# Mutating a nanobody against a Vibrio ATPase

Target, a Vibrio ATPase (possibly a single domain of it): MNHRLIDINKAYNGVLMASFAELCQTTRSQNDYIEISREYHTVLLSELPQIDSNNDDAARRFIALVDEFYERNVCLIISAAVPLNELYVGERLSFEFQRCESRLTEMQSQDYLSREHLA

Starting nanobody, numbered sequentially along the chain: EVQLVESGGGLVQTGGSLRLSCTASGSTSNLQFMGWYRQVPGTQYELVAGITRGGTTFYEDSVKGRFTISRDNAKNTLYLQMNSLKPEDTGMYYCAGIAGIVSPPSWGQGTQVTVSS

In silico complex, binder last:
């Protein structure tokens, strides 16, 4: 029985907890992710589903989110149903998502995690 | 994989204290997040407290000032010190963890905390 690990859209000082649905399955733009990346040094993103071709708009938003967080050294922690290499199973964004996966892998590294947040 | 085992639950009177422990084993070197969750039967899980690999802590408003989360990396152990306990704190307490950025969460089996009037 799978229980939701991170269930709430809440903000603490410098920490945001939000669902994939809230961040990537709503009408958000790159400007929203820039603003989040400036305000929060740590983001816990919950309930990331496997993304298929019916959800390419959400995949595009997730790619944009990762790009902006990467640029500002945000610590991104993700609760997902599948491993990173199975996250995107669509076709149109396969190249972009491979780059996104590479960035997510780098964001786990000690070198990345030692960097200061760029507000 | 990370395996999580909780301990320290029990029955305590209002105003009392308990210390929960959660020992992690397996591939623990990349634990990015650990947290304590609780559930009263028939309700949703509620995050009680969390701690990141970098040492950032955060708490649900109802426990702030009463509960303290901490992590001993040498022992791979997460703690929750619970002071000034109230009957509303009664529930099953679970340790949870995320290893790596995109990985399934790991859960312990839970430890019961019961606070009597």
């Amino acid at each position: 029985m799978n229980h939701r690990l991170i269930d709430i859209n809440k903000a603490y000082n410098g920490v945001l907890m939000a669902s994939f649905a809230e961040l990537c399955q709503t009408t958000r733009s790159q400007n929203d992710y820039i603003e989040i990346s400036r305000e929060y040094h740590t983001v816990l993103l919950s309930e990331l589903p496997q993304i298929d071709s019916n959800n390419d708009d959400a995949a595009r938003r997730f790619i944009a989110l990762v790009d902006e967080f990467y640029e500002r050294n945000v610590c991104l922690i993700i609760s997902a149903a599948v491993p990173l290499n199975e996250l995107y199973v669509g076709e149109r964004l396969s190249f972009e998502f491979q780059r996104c996966e590479s960035r997510l892998t780098e964001m786990q590294s000690q070198d990345y995690l030692s960097r200061e947040h760029l507000a | 994989e990370v395996q999580l085992v909780e301990s320290g639950g029990g029955l305590v009177q209002t105003g009392g204290s308990l210390r929960l422990s959660c020992t992690a084993s397996g591939s623990t070197s990349n634990l990015q997040f650990m947290g304590w969750y609780r559930q009263v039967p028939g309700t949703q899980y509620e995050l009680v407290a969390g701690i990141t690999r970098g040492g950032t802590t955060f708490y649900e408003d109802s426990v702030k000032g009463r509960f303290t989360i901490s992590r001993d990396n040498a022992k791979n152990t997460l703690y929750l010190q619970m002071n000034s306990l109230k009957p509303e704190d009664t529930g099953m307490y679970y340790c949870a963890g995320i290893a790596g950025i995109v990985s399934p969460p790991s859960w312990g089996q839970g430890t019961q905390v019961t606070v009597s009037s």

Every structure and binding outcome here is a computational prediction, not a measurement.

## The CDR3 loop and neighbouring CDR1

Is the variant with S103→T in the binder's CDR3 predicted to be a weaker or stronger partner for the target?

Result: Weaker, it appears, so the starting design remains the parent sequence, the best so far on which each variant is built. Binder S103 grazes target I78, S79 and A80, whereas threonine grazes only A80. Its branched side chain may fit poorly here.

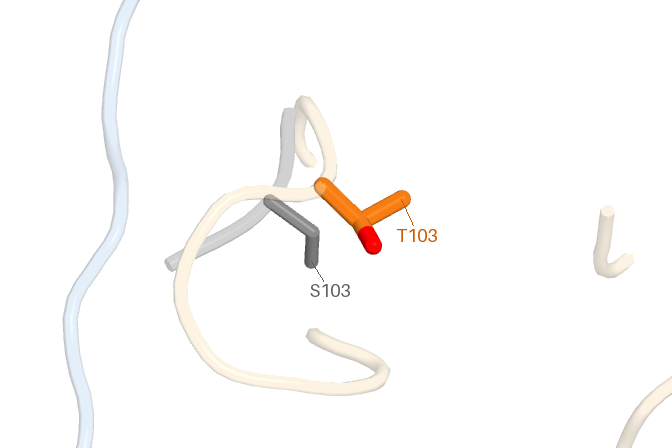
S103→T, with the old side chain gray and the new one orange; target residues, blue in these close-ups, are too distant to be drawn here. Throughout, dashed lines are the polar contacts of just the one model drawn; some don't hold up in repeat predictions, and the text doesn't count them.

Tighter or looser predicted binding after I98→R in CDR3?

Result: Much looser. Binder I98 rests against target I77 and S79, but with arginine the binder cannot be placed reliably. A long, charged side chain probably suits this partly nonpolar strand surface badly.

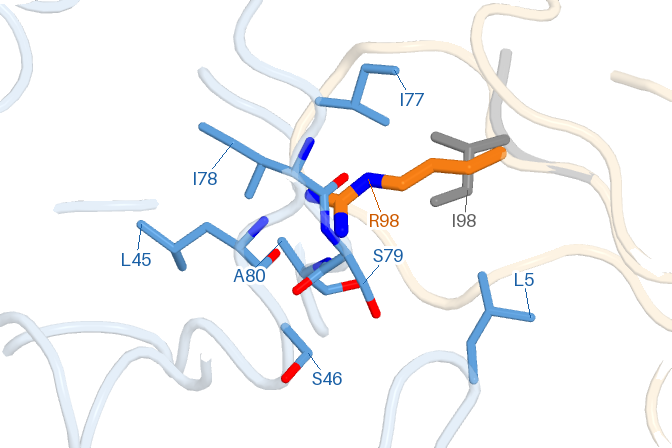
I98→R laid onto the parent's pose, with target L5, L45, S46 and I77 to A80.

Quick check on F33→W in CDR1: predicted gain, loss, or wash?

Result: Loss. Tryptophan keeps the phenylalanine's contacts with target L44 and I77 and also reaches M17. The added contact does not explain the loss, though the larger ring may be awkward to accommodate.

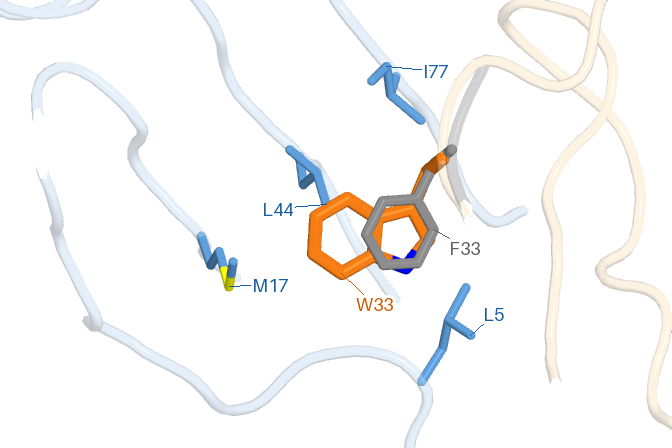
F33→W among target L5, M17, L44 and I77.

Does P104→D in CDR3 reduce the binder's predicted affinity?

Result: Yes, it reduces it. Proline brushes target A80, and aspartate brushes S79 and A80. With so little change in contact, the cost may come from the new negative charge or from losing proline's backbone rigidity.

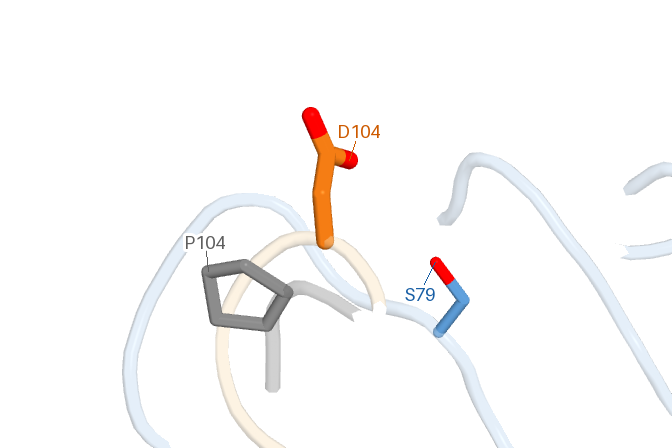
P104→D beside target S79, with the old binder laid onto the new pose.

Is the S103→G variant modelled as a weaker or stronger partner?

Result: Stronger, it appears, and G103 enters the parent sequence. Glycine stays in light contact with target S79 and A80 and gives up serine's slight contact with I78. Having no side chain may let the loop lie more comfortably along the target strand.

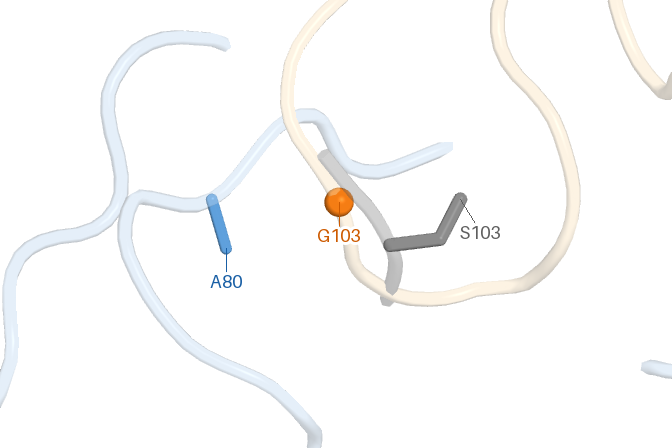
S103→G beside target A80.

Tighter or looser predicted binding after I101→L in CDR3?

Result: Neither, really, so the parent sequence keeps I101. Isoleucine lies against target L84 and L104. Leucine instead meets I77, Q108 and L113 in a shifted pose, keeping the backbone hydrogen bond to Q108 and adding one to the I78 backbone.

Binder V102 and G103 also engage target I78, and binder P104 meets target V82. However, binder T52 and I98 leave target I77, and the salt bridge from binder E60 to target K10 breaks. These changes seem to cancel.

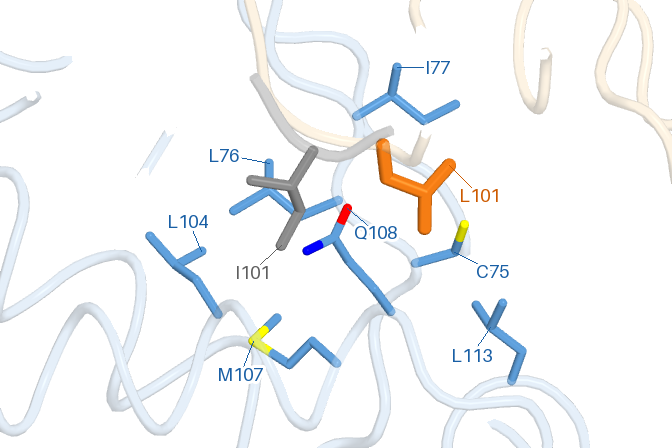
I101→L with target C75, L76, I77, L104, M107, Q108 and L113.

Quick check on G100→K in CDR3: computed gain, loss, or wash?

Result: A large loss. Glycine skims target I78 and Q108, while lysine skims only I78, and binder T52 loses contact with target I77. These small changes hardly explain the drop; the loop may need a backbone shape that glycine adopts more easily.

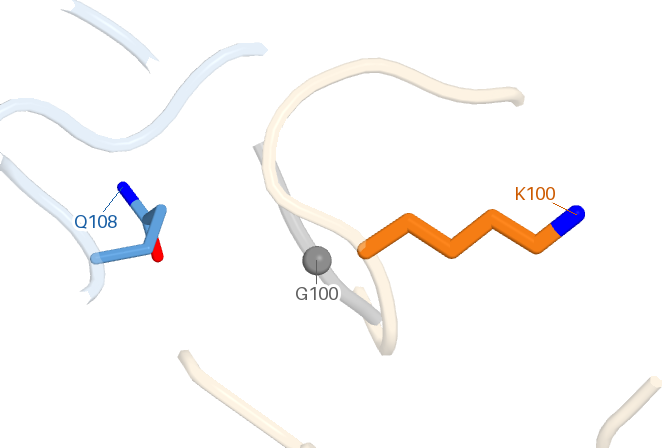
G100→K near target Q108.

Does G103→L reduce the binder's predicted affinity?

Result: Yes, sharply. Leucine adds only a glancing contact with target I78 to glycine's light contacts with S79 and A80. As with serine and threonine, a side chain here seems to hinder the loop's approach to the strand.

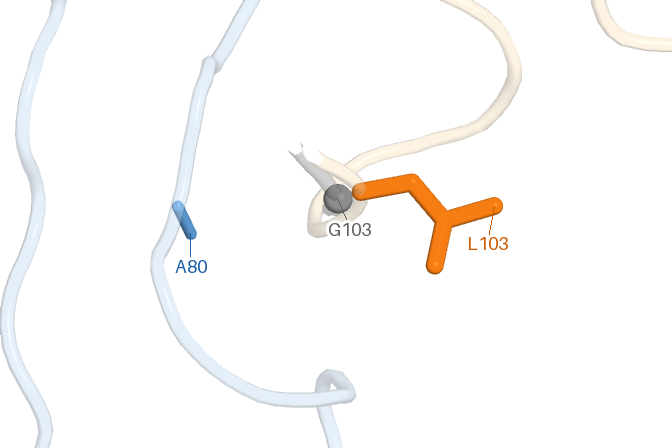
G103→L beside target A80.

## CDR1, CDR2 and their surroundings

Is the variant combining F33→W with R53→S in CDR2 predicted to be a weaker or stronger partner?

Result: Weaker, it appears. Binder W33 contacts target L44 and I77, as F33 does. Binder R53 hydrogen-bonds to the backbone of target Q108 and leans on L113, but the short serine makes no lasting contact.

Elsewhere, binder K64 meets target Y12, and binder I101 gains a backbone hydrogen bond with target I78 and contact with M107. Since F33→W is already unfavorable alone, the share due to R53→S is unclear.

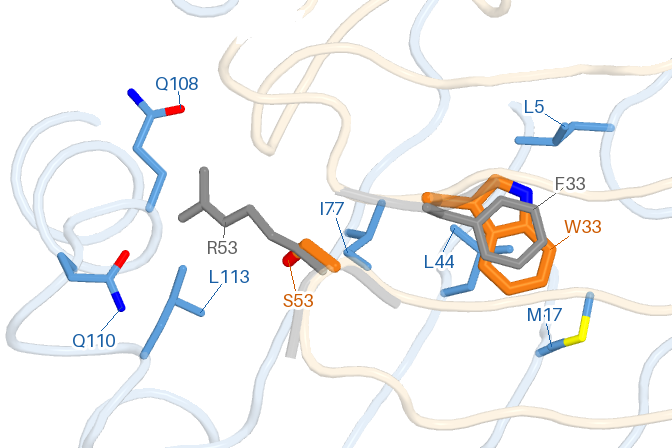
F33→W and R53→S with target L5, M17, L44, I77, Q108, Q110 and L113.

Tighter or looser predicted binding after T52→A in CDR2 together with G103→W?

Result: Much looser. In the parent sequence, T52 sits against target I77 and G103 skims target S79 and A80; the variant has no dependable pose. Bulk at binder position 103 is the likelier cause, given the leucine result, but neither mutation is tested alone.

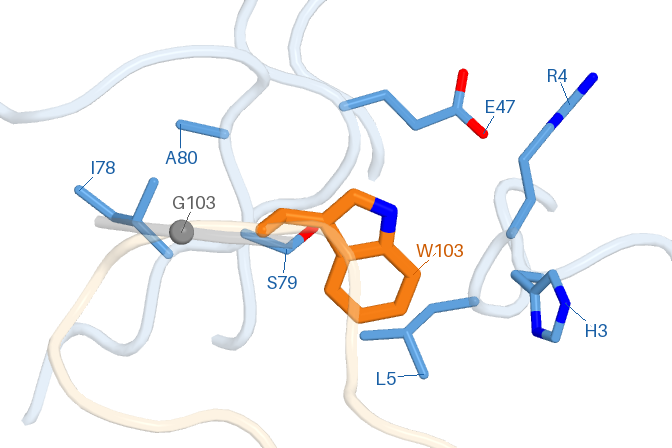
G103→W laid onto the parent's pose, with target H3, R4, L5, E47, I78, S79 and A80.

Quick check on Q32→L in CDR1: predicted gain, loss, or wash?

Result: Loss. Glutamine lies against target I77, whereas leucine contacts Q108 and L113. Binder T52 also leaves target I77, although binder I101 gains contacts with target L76 and I78, and binder V102 with target I78. This mixed exchange gives no clear cause, but the site may prefer a polar side chain.

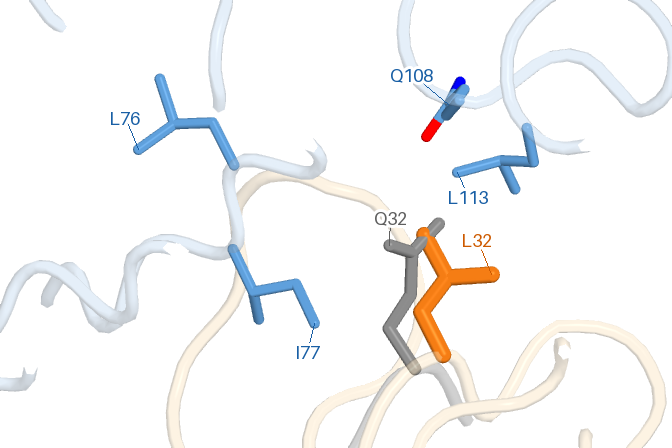
Q32→L with target L76, I77, Q108 and L113.

Does T56→H in CDR2 reduce the binder's computed affinity?

Result: Yes, it reduces it. Threonine and histidine both rest on target H41. Binder I101 and V102 gain contacts with target I78, while binder T52 loses target I77. The contacts leave the loss unexplained; the smaller threonine may simply fit better.

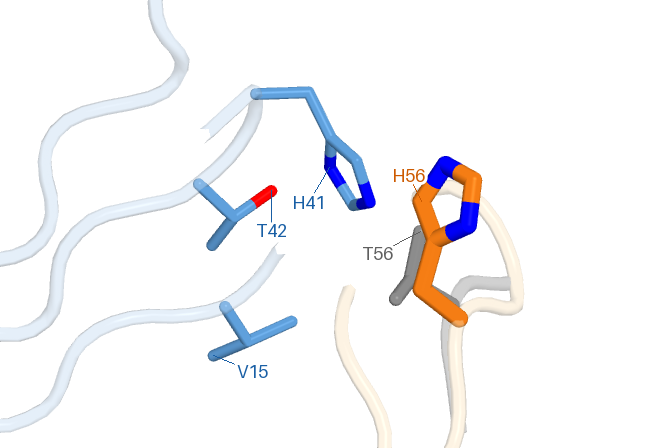
T56→H with target V15, H41 and T42.

## Along the target strand from L76 to A80

Is the variant with V102→K in CDR3 expected to be a weaker or stronger partner?

Result: Far weaker, it appears. Valine lightly touches target V82, P83 and L84, while the lysine variant finds no reliable placement. These nonpolar target side chains probably offer nothing to offset the cost of burying a charge.

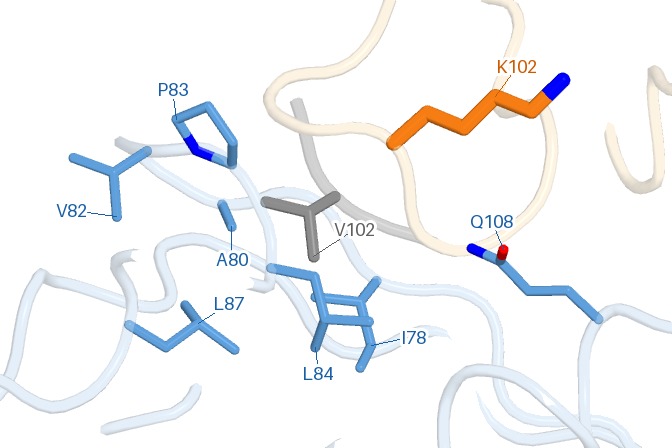
V102→K with target I78, A80, V82, P83, L84, L87 and Q108.

Tighter or looser predicted binding after F33→Y?

Result: Tighter, and Y33 joins G103 in the parent sequence. The ring keeps its contacts with target L44 and I77 and now reaches L5. New hydrogen bonds link binder N30 to target Q108, binder Q32 to that residue's backbone, and binder Y45 to target H3. Tyrosine extends the ring with a hydroxyl, which may suit the site better than tryptophan's extra width.

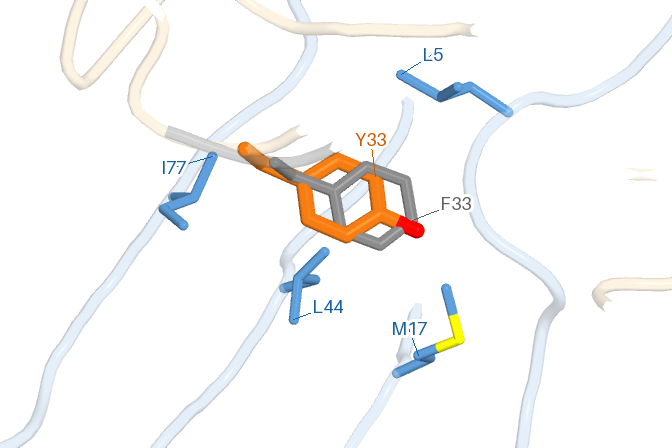
F33→Y among target L5, M17, L44 and I77.

Quick check on G103→M: predicted gain, loss, or wash?

Result: A large loss. In the current parent sequence, G103 forms backbone hydrogen bonds with the backbone of target I78 and A80. Methionine loses them and only grazes A80. Binder I101 also loses its backbone bond to target I78 and its contacts with L76 and M107, suggesting that the side chain pries the loop off the strand.

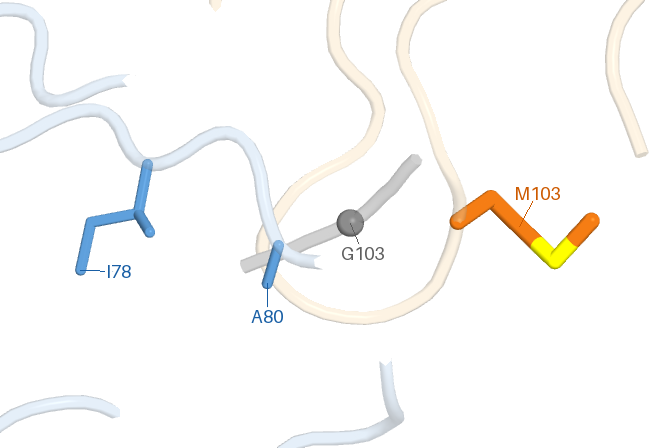
G103→M beside target I78 and A80.

Does I101→V reduce the binder's predicted affinity?

Result: No, it leaves it about as is, and the parent sequence keeps I101. The shorter valine gives up target L76 and M107, but retains contact with L104 and Q108 and the backbone hydrogen bonds to I78 and Q108. Binder Y45 loses its hydrogen bond to target H3, and binder T52 its contact with target I77. With leucine also tolerated, the exact aliphatic shape seems to matter little.

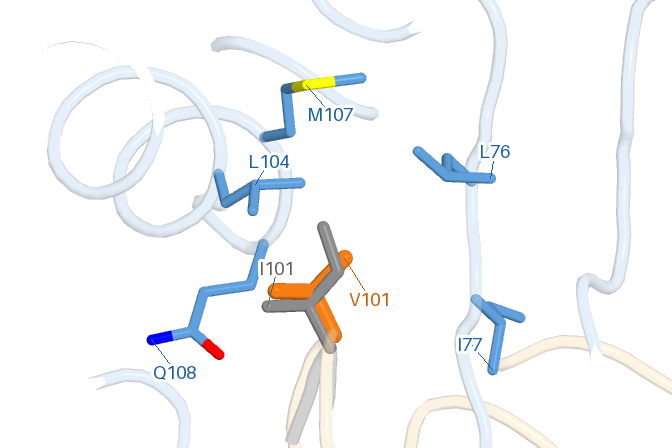
I101→V with target L76, I77, L104, M107 and Q108.

## The target loop from A81 to L87

Is the variant combining V102→Y and P104→R predicted to be a weaker or stronger partner?

Result: Stronger, it appears, and both mutations enter the parent sequence. Valine contacts target I78, L84 and L87. Tyrosine keeps these, adds L48, A80 and P83, and hydrogen-bonds to the V82 backbone. At binder position 104, proline only brushes target A80, whereas arginine hydrogen-bonds to the backbone of A81.

Binder I101 gains contact with target I77 as binder T52 loses it, and binder N30 and Q32 lose their hydrogen bonds to target Q108. Better filling of a nonpolar pocket and the new polar contacts plausibly outweigh these losses, but neither mutation can be credited alone.

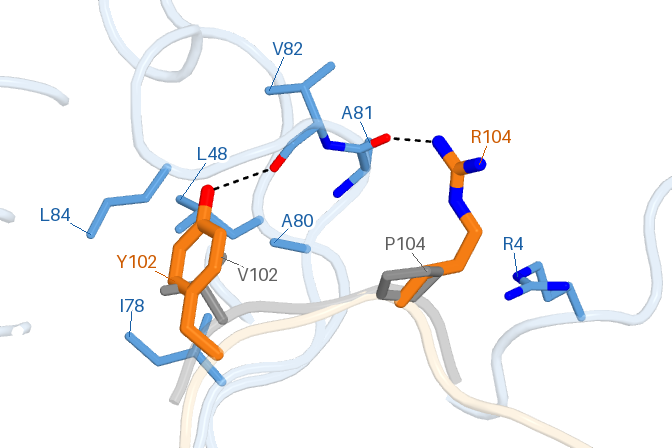
V102→Y and P104→R with target R4, L48, I78, A80, A81, V82 and L84.

Tighter or looser predicted binding after Y102→W?

Result: Much looser, so Y102 stays. Tryptophan still contacts target L48, I78, A80, L84 and L87 and hydrogen-bonds to the V82 backbone, losing only P83. That scarcely accounts for so large a drop; the wider ring may strain the fit.

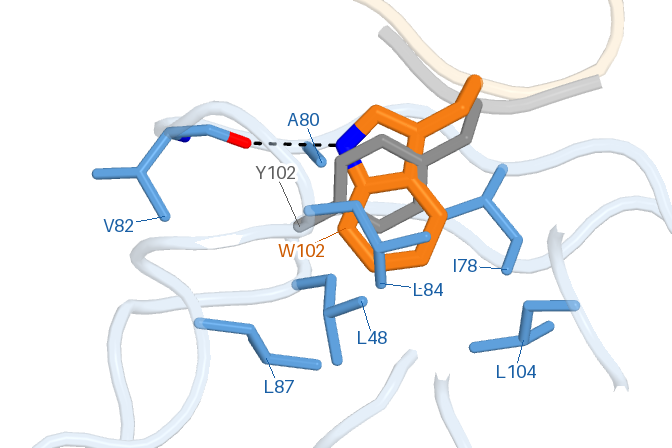
Y102→W with target L48, I78, A80, V82, L84, L87 and L104.

## The whole interface

The best design carries F33→Y, V102→Y, S103→G and P104→R. It fares far better than the start in the predictions, and its interface is modelled with confidence.

Final sequence: EVQLVESGGGLVQTGGSLRLSCTASGSTSNLQYMGWYRQVPGTQYELVAGITRGGTTFYEDSVKGRFTISRDNAKNTLYLQMNSLKPEDTGMYYCAGIAGIYGRPSWGQGTQVTVSS

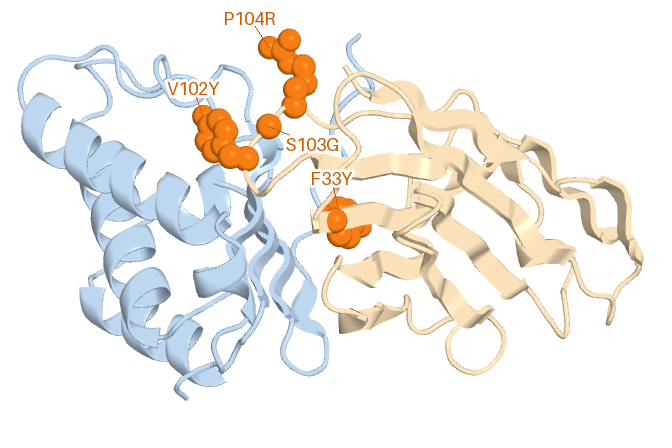
The final complex, with the target pale blue, the binder pale orange and the side chains that differ from the start as orange spheres.

The predictions favor a CDR3 that pairs backbone to backbone with target I78 and A80. Glycine is preferred at binder position 103, while isoleucine, leucine and valine serve similarly at 101. Binder I98 covers target I77 and S79. Binder Y102 and R104 are favored as a pair, with the ring among target L48, I78, L84 and L87 and the arginine reaching the backbone of target A81.

Outside CDR3, the predictions favor tyrosine at binder position 33, against target L44 and I77, and keeping binder Q32 and T56. Binder L47 and F58 cover the patch around target Y12 and M17, and binder E60 forms a salt bridge with target K10, though no variant tests these positions.

The binder changes to avoid, by these predictions, are bulk at 103, tryptophan at 33 or 102, aspartate at 104, and long, positively charged side chains at 98, 100 or 102.